Student: Which surface of the target does this binder cover?

Tutor: It covers an exposed strand, a neighboring loop bearing histidine, phenylalanine and proline, and a hydrophobic patch on the nearby helices.

Student: The target is a ferrous iron transporter FeoA-like domain-containing protein from unclassified Candidatus Omnitrophota: MVVSLADMKTGEVGVVTDIQGGSGAARKIQNIGITVGKKIKKTGAHFRRGPQTLSVDNFNVAIGFGMASKILVEVKR

The starting design is a 77-residue minibinder: SRKRRVAEEALRLVEKYGEQVEPGDDGIYGVVPKEELEDENLLFKALVDVNYILKHTKSPEIREILSSILKELKEAQ

In silico complex, binder last:
């Protein structure tokens, strides 16, 4: 099942399948280590449209809701 | 531990007040190495959310409350 990072439940693990938006937005997302094929874990979203936190490799990352909505992830549900 | 208590208190306040801020800028709010102690990773999430609300709130009451907990979060780091 494919969902956006913004729609992932806390604790859920998945693999990035696509990064949407323009080349500038995609470049920013890729520059912090979020690329197609990468395994990620959703670690927090404590209010609607607030910061979205995830782990990727050995880093904790916090990004905005809109940026998280552009990252598509395949999860097992 | 003090880190866990302060971070959990901060996140409780974030959940209470976060819905009152309008959606803000969309970007990268932080990239930090994962810590072995989960309490440190919890502090990261709390710091991100508190700073986000402080940046976007127009409420003097919310600003005062979250500024106080931000000070405690920084002291617990």
């Amino acid at each position: 099942m494919v969902v956006s990072l913004a729609d992932m439940k806390t604790g859920e693990v998945g693999v990035v399948t696509d990064i949407q938006g323009g080349s500038g937005a995609a470049r920013k997302i890729q520059n912090i280590g979020i690329t197609v094929g990468k395994k990620i874990k959703k670690t927090g979203a404590h209010f609607r449209r607030g910061p979205q936190t995830l782990s990727v490799d050995n880093f904790n990352v916090a990004i905005g809701f809109g940026m998280a909505s552009k990252i598509l992830v395949e999860v097992k549900r | 531990s003090r880190k866990r208590r302060v971070a959990e208190e901060a996140l409780r306040l974030v959940e209470k007040y976060g819905e009152q801020v309008e959606p803000g800028d969309d970007g990268i709010y932080g990239v930090v190495p994962k810590e072995e102690l989960e309490d440190e990773n919890l502090l990261f999430k709390a710091l991100v959310d508190v700073n986000y609300i402080l940046k976007h709130t127009k409420s003097p009451e919310i600003r005062e409350i979250l500024s106080s907990i931000l000070k405690e979060l920084k002291e617990a780091q």

How do they fit together?

Tutor: Every structure and outcome here is a computer prediction, not a measurement. The binder's strand, Y29 to V32, pairs through backbone hydrogen bonds with the target strand carrying N60 and A62. The binder's first helix lies against the target loop at H46, F47 and R48, and its second helix spans that loop and the strand. Each variant is built on the best design so far and compared with it.

Student: What happens with L11E, in the binder's first helix?

Tutor: It is strongly disfavored by the calculation. Leucine rests against the target's H46, whereas glutamate only grazes it. The binder's E15 also loses H46, and its E19 lets go of the target's R48. A charged side chain probably makes a poor substitute for the nonpolar bulk that seats this helix.

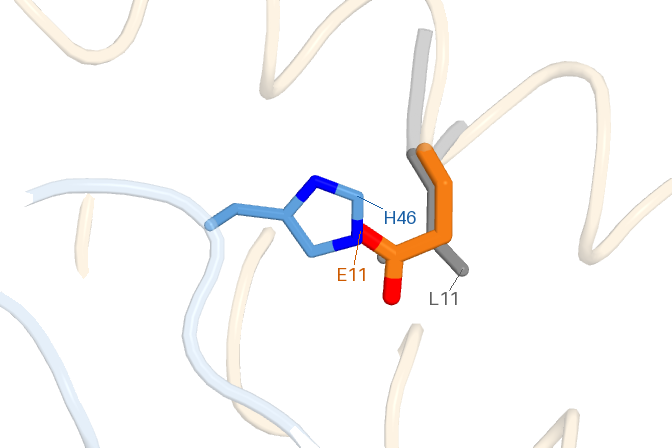
L11E is shown beside the target's H46, with the old side chain in gray, the new one in orange and target residues in blue. Each close-up shows one of several predicted models, with close polar atoms joined by dashes; the text goes by what most predictions agree on, which may be fewer bonds.

Student: And V31G, in the binder's strand?

Tutor: The calculation disfavors it. Valine fits against the target's hydrophobic I32, F59 and V61, while glycine merely brushes N60 and V61. A salt bridge appears between the binder's E22 and the target's R48, but the likely costs of an unfilled patch and a more flexible strand seem to outweigh it.

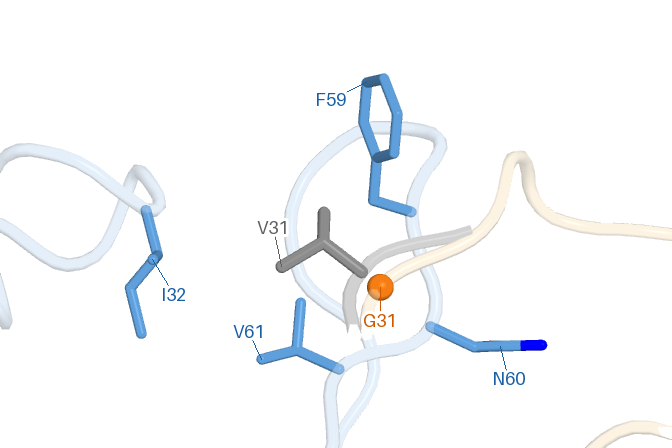
V31G is shown with the target's I32, F59, N60 and V61.

Student: What about G30R, next door?

Tutor: That change is heavily disfavored. Arginine keeps glycine's backbone hydrogen bond to the target's A62 and adds no contact of its own. Meanwhile the first helix rearranges its contacts, with the binder's E19 losing the target's R48. There may be too little room here for a long, charged side chain.

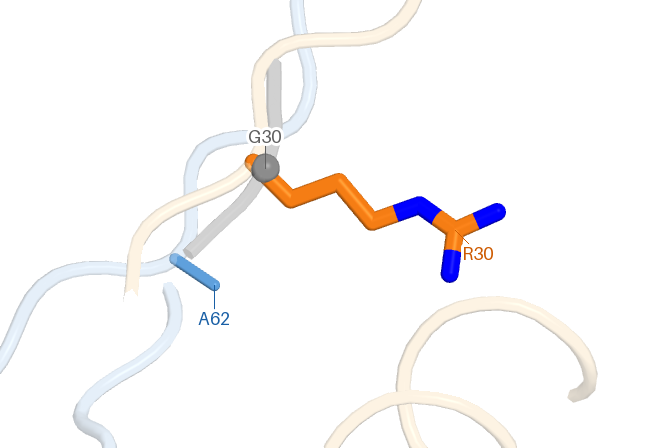
G30R is shown with the target's A62.

Student: How do I28Y and P33A fare together?

Tutor: The pair is disfavored by the calculation. In the loop before the binder's strand, isoleucine touches the target's I32 and M67, but tyrosine retains only I32. Position 33, in the strand, has only faint contact as either proline or alanine. A flat ring may fit the helical patch less well, or proline's rigidity may be missed; the two changes cannot be separated.

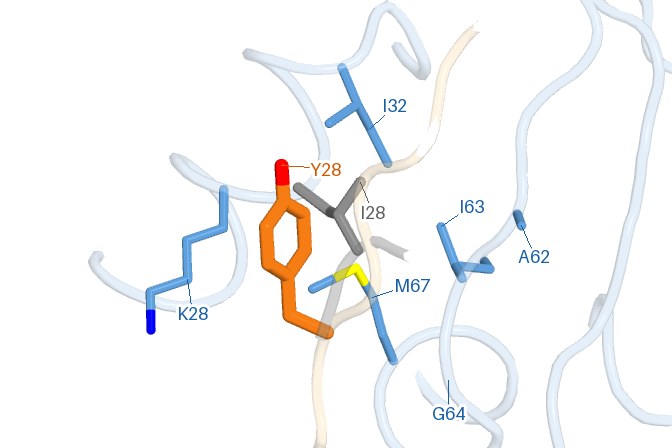
I28Y is shown with the target's K28, I32, G64 and M67 among the surrounding residues.

Student: What does D26P do in that same binder loop?

Tutor: It is strongly disfavored. Aspartate lies against the target's G66 and M67 and hydrogen-bonds to their backbone. With proline, the prediction cannot place the binder reliably, so there are no new contacts to interpret. Proline lacks aspartate's hydrogen-bonding side chain and restricts the backbone, and either could matter.

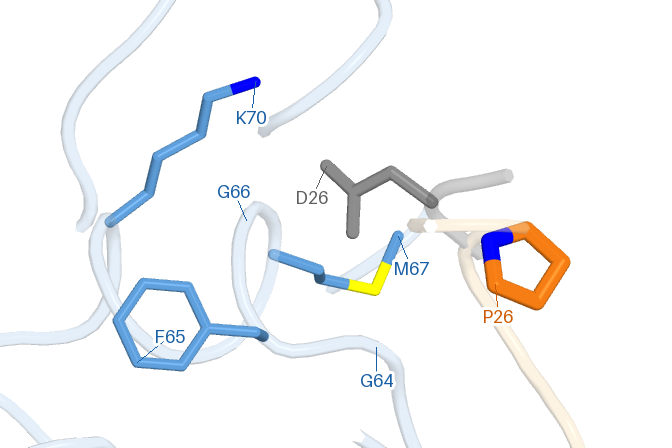
D26P is shown with the target's G64, F65, G66, M67 and K70.

Student: Back in the strand, what about V31Y?

Tutor: The calculation is essentially indifferent, so valine stays. Tyrosine meets the same target residues, I32, F59 and V61. Taken with the glycine result, this suggests that the patch needs hydrophobic cover, and that extra size is tolerated without being rewarded.

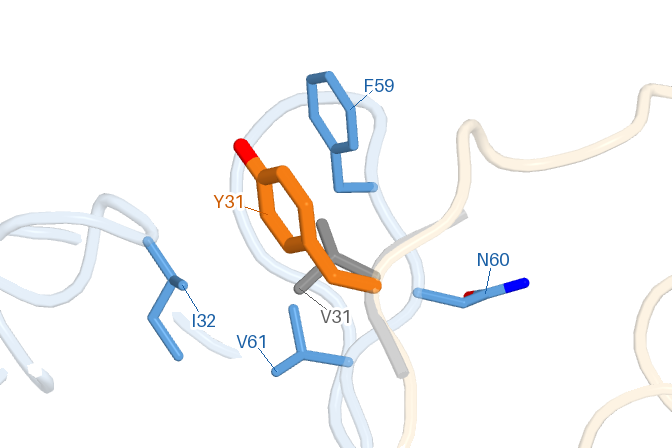
V31Y is shown with the target's I32, F59, N60 and V61.

Student: What comes of E19D with Y52H?

Tutor: Together they are disfavored by a wide margin. In the first helix, aspartate keeps glutamate's hydrogen bond to the backbone of the target's R48 but no longer lies along F47 and R48. In the second helix, histidine touches the target's F47 and P51, as tyrosine does. Both replacements are smaller and may cover this loop less well, though neither is examined alone.

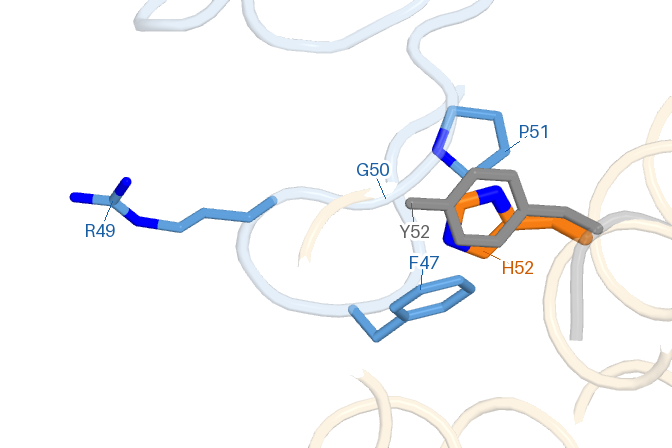
Y52H is shown with the target's F47, R49, G50 and P51.

Student: And V32M with K45R?

Tutor: The calculation strongly disfavors this combination. Methionine preserves the strand's backbone bond to the target's N60. In the second helix, arginine keeps lysine's bond to the backbone of the target's T43 and trades contact with T53 for a hydrogen bond to H46. Elsewhere, the binder's E15, E19 and K34 each lose some contact. Valine's preference for strands could matter, but the contacts do not single out either change.

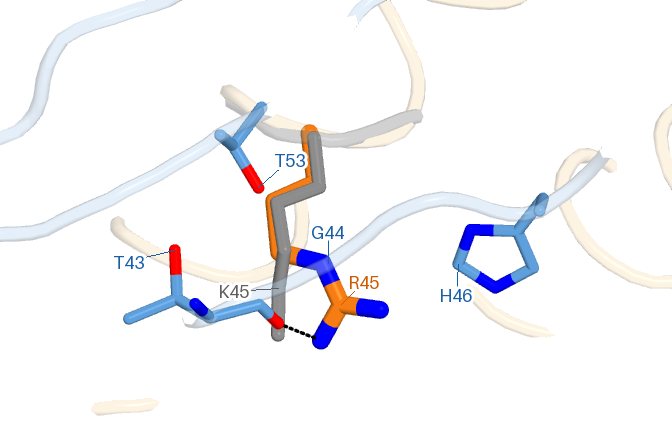
K45R is shown with the target's T43, G44, H46 and T53.

Student: How does G27Q fare, in the loop before the strand?

Tutor: It is favored by the calculation and becomes the best design so far. Glutamine keeps glycine's backbone bond to the target's G64, and the binder's nearby D25 gains backbone bonds to the target's F65, G66 and M67. Some first-helix contacts with the target's H46 and R48 disappear. Since the glutamine adds no contact itself, it may help by shaping the loop.

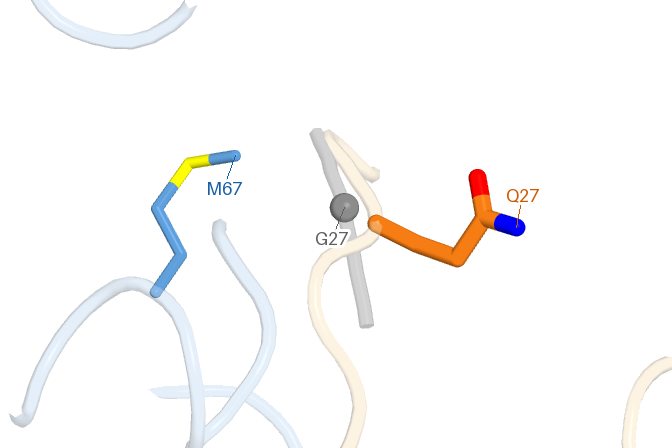
G27Q is shown with the target's M67.

Student: With Q27 in place, what about F44W and D49H in the second helix?

Tutor: The calculation strongly favors them, and both are carried forward. Phenylalanine touches the target's N60 and A62, and the larger tryptophan reaches V61 too. Aspartate touches the target's H46 and F47 and hydrogen-bonds to H46; histidine gives up that bond but extends to P51 and bonds to its backbone. The binder's L11 and E15 return to H46, while its D25 loses the recent backbone bonds. Broader ring surfaces plausibly suit these partners, but the credit belongs to the pair.

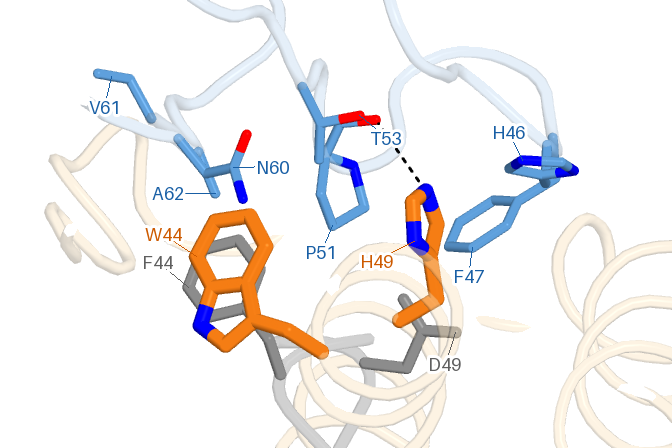
D49H and F44W are shown with the target's H46, F47, P51, T53, N60, V61 and A62.

Student: What if that position then changes again, to give W44N?

Tutor: That is strongly disfavored. Tryptophan covers the target's N60, V61 and A62, whereas the small, polar asparagine makes no lasting contact. This supports a need for a large nonpolar surface over the strand, although it does not show how much tryptophan adds over phenylalanine.

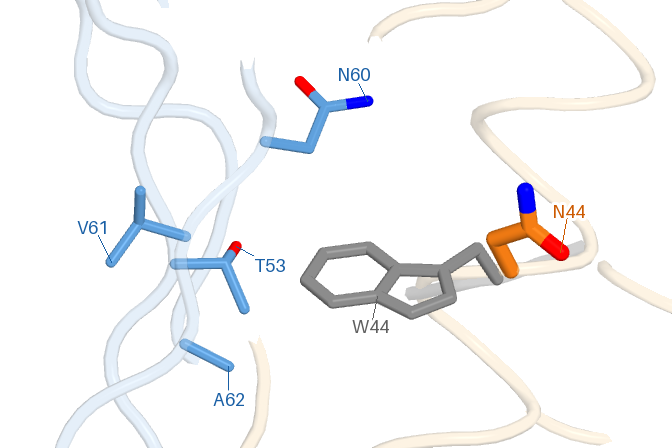
W44N is shown with the target's T53, N60, V61 and A62.

Student: What about G30A with N41Q?

Tutor: These are disfavored by the calculation. Alanine retains the strand's backbone bond to the target's A62. In the second helix, asparagine hydrogen-bonds to the target's N60, but the longer glutamine hardly meets it. That lost bond could be responsible, as could crowding at binder position 30, which would agree with the arginine result.

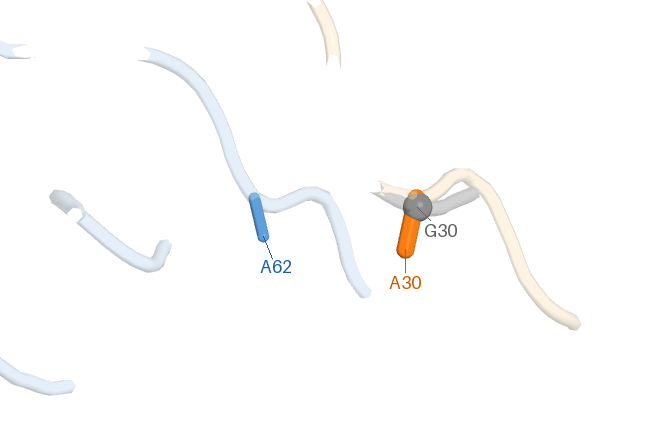
G30A is shown with the target's A62.

Student: And Y29L, at the start of the binder's strand?

Tutor: The calculation favors it, making this the best design so far. Leucine keeps tyrosine's contacts with the target's P51, A62 and I63 and its backbone bond to A62, giving up G64. The binder's Q27 now hydrogen-bonds to the target's K28 and rests against M67, while its D26 leaves G64 and G66. The more compact side chain may let the loop settle differently while still covering the nonpolar surface.

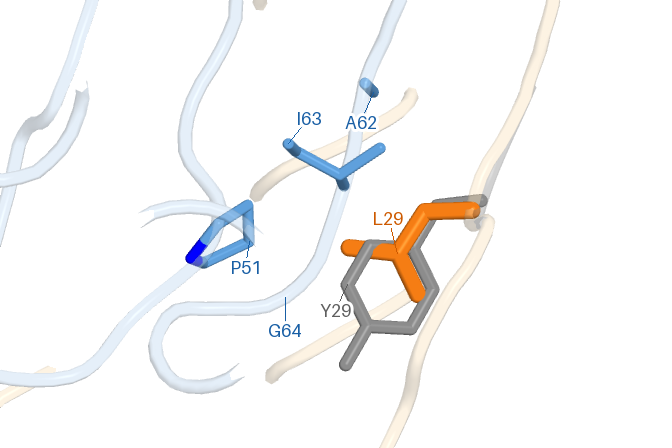
Y29L is shown with the target's P51, A62, I63 and G64.

Student: What does G18F do in the first helix?

Tutor: It is disfavored. Glycine only skims the target's F47, and phenylalanine makes real contact with it. However, the binder's neighboring E19 loses F47 and R48, including its backbone hydrogen bond to R48. The new ring seems to displace an existing fit.

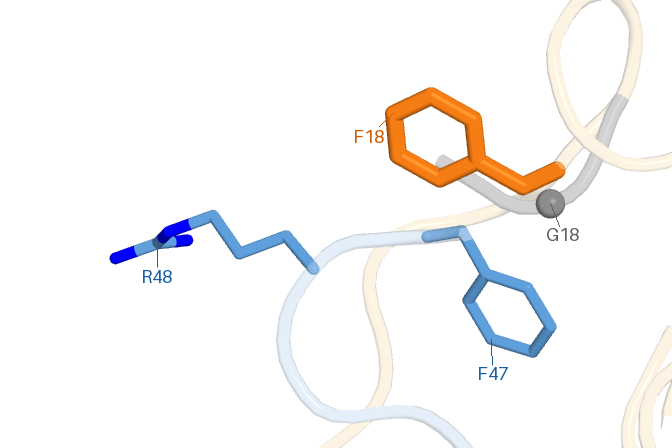
G18F is shown with the target's F47 and R48.

Student: How about K34H, in the loop after the strand?

Tutor: It is neither favored nor disfavored to any real degree, so lysine stays. Both residues touch the target's N58 and F59 and make a backbone bond to N58. Histidine exchanges the target's S55 for contact and a hydrogen bond with N60, apparently an even trade.

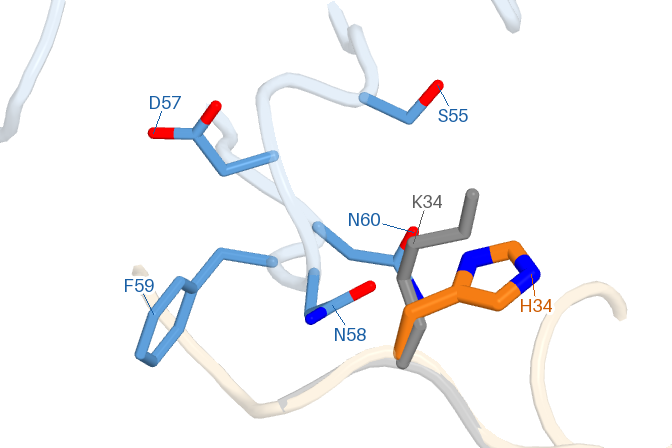
K34H is shown with the target's S55, D57, N58, F59 and N60.

Student: And G18W?

Tutor: The calculation disfavors it strongly. Tryptophan reaches far beyond glycine, touching the target's F47, G50 and P51 and bonding to the backbone of R48. Yet the binder's E15 loses the target's H46, and its E19 loses F47. As with phenylalanine, bulk here probably pushes the helix out of position, so added contacts need not mean tighter predicted binding.

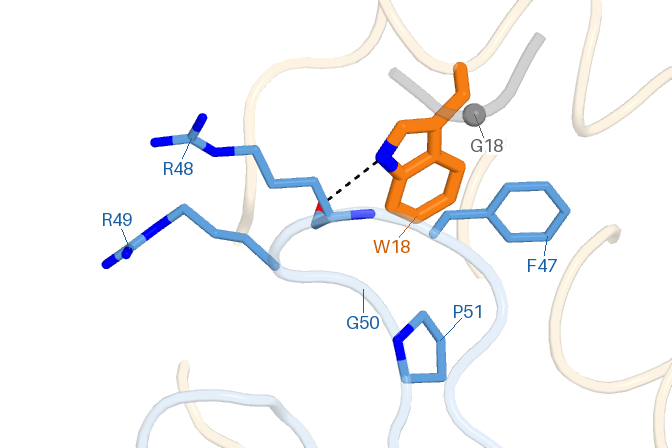
G18W is shown with the target's F47, R48, R49, G50 and P51.

Student: What happens with L11G?

Tutor: It is heavily disfavored. Leucine lies against the target's H46, and glycine scarcely reaches it; the binder's E19 and Q27 lose contacts too. Glutamate and glycine both remove nonpolar bulk here. Because the favored G27Q variant also loses the leucine's contact with H46, leucine may matter for supporting the binder's own helix as well.

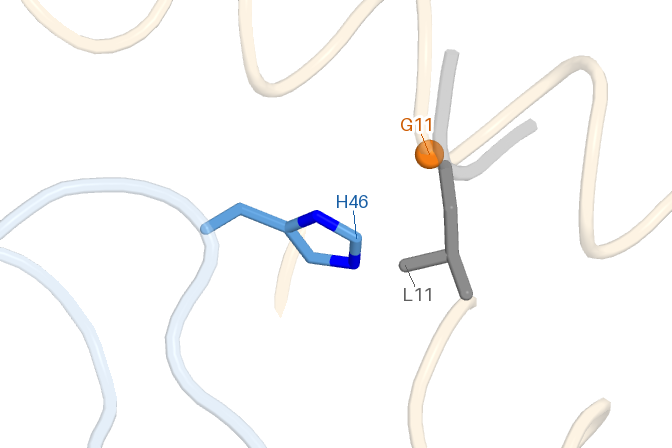
L11G is shown with the target's H46.

Student: Which design comes out best overall?

Tutor: The one carrying G27Q, Y29L, F44W and D49H. The calculation strongly favors it over the start, and its interface is predicted with confidence.

Its sequence is: SRKRRVAEEALRLVEKYGEQVEPGDDQILGVVPKEELEDENLLWKALVHVNYILKHTKSPEIREILSSILKELKEAQ

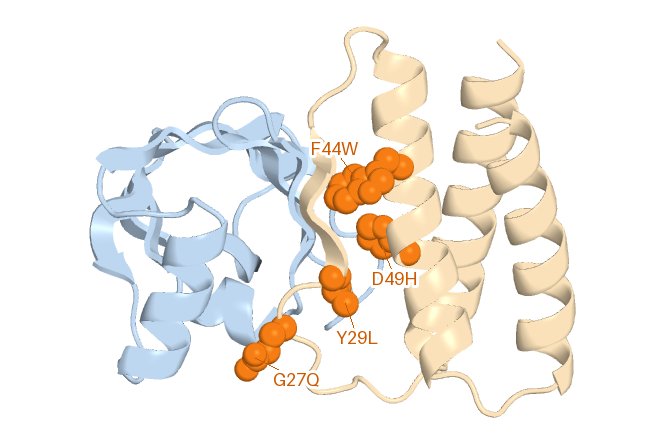
The final complex is shown with the target in pale blue, the binder in pale orange and side chains that differ from the start as orange spheres.

Student: So what does this target want from a binder?

Tutor: The predictions favor a strand paired with the target's N60 and A62, with leucine at binder position 29, glycine at 30, and valine or tyrosine at 31 to cover the target's I32, F59 and V61. Just before it, they favor glutamine at 27, near the target's K28 and M67.

In the second helix, they favor tryptophan at 44 over the target's strand, together with histidine at 49 against its H46, F47 and P51. In the first helix, they favor leucine at 11 and the open space that glycine leaves at 18. The binder's E19, I28, N41 and Y52 also make contacts worth keeping, though each is changed only as part of a pair, while position 34 accepts lysine or histidine.

The predictions argue against proline at binder position 26, arginine at 30, large rings at 18, and stripping nonpolar bulk from 11, 31 or 44.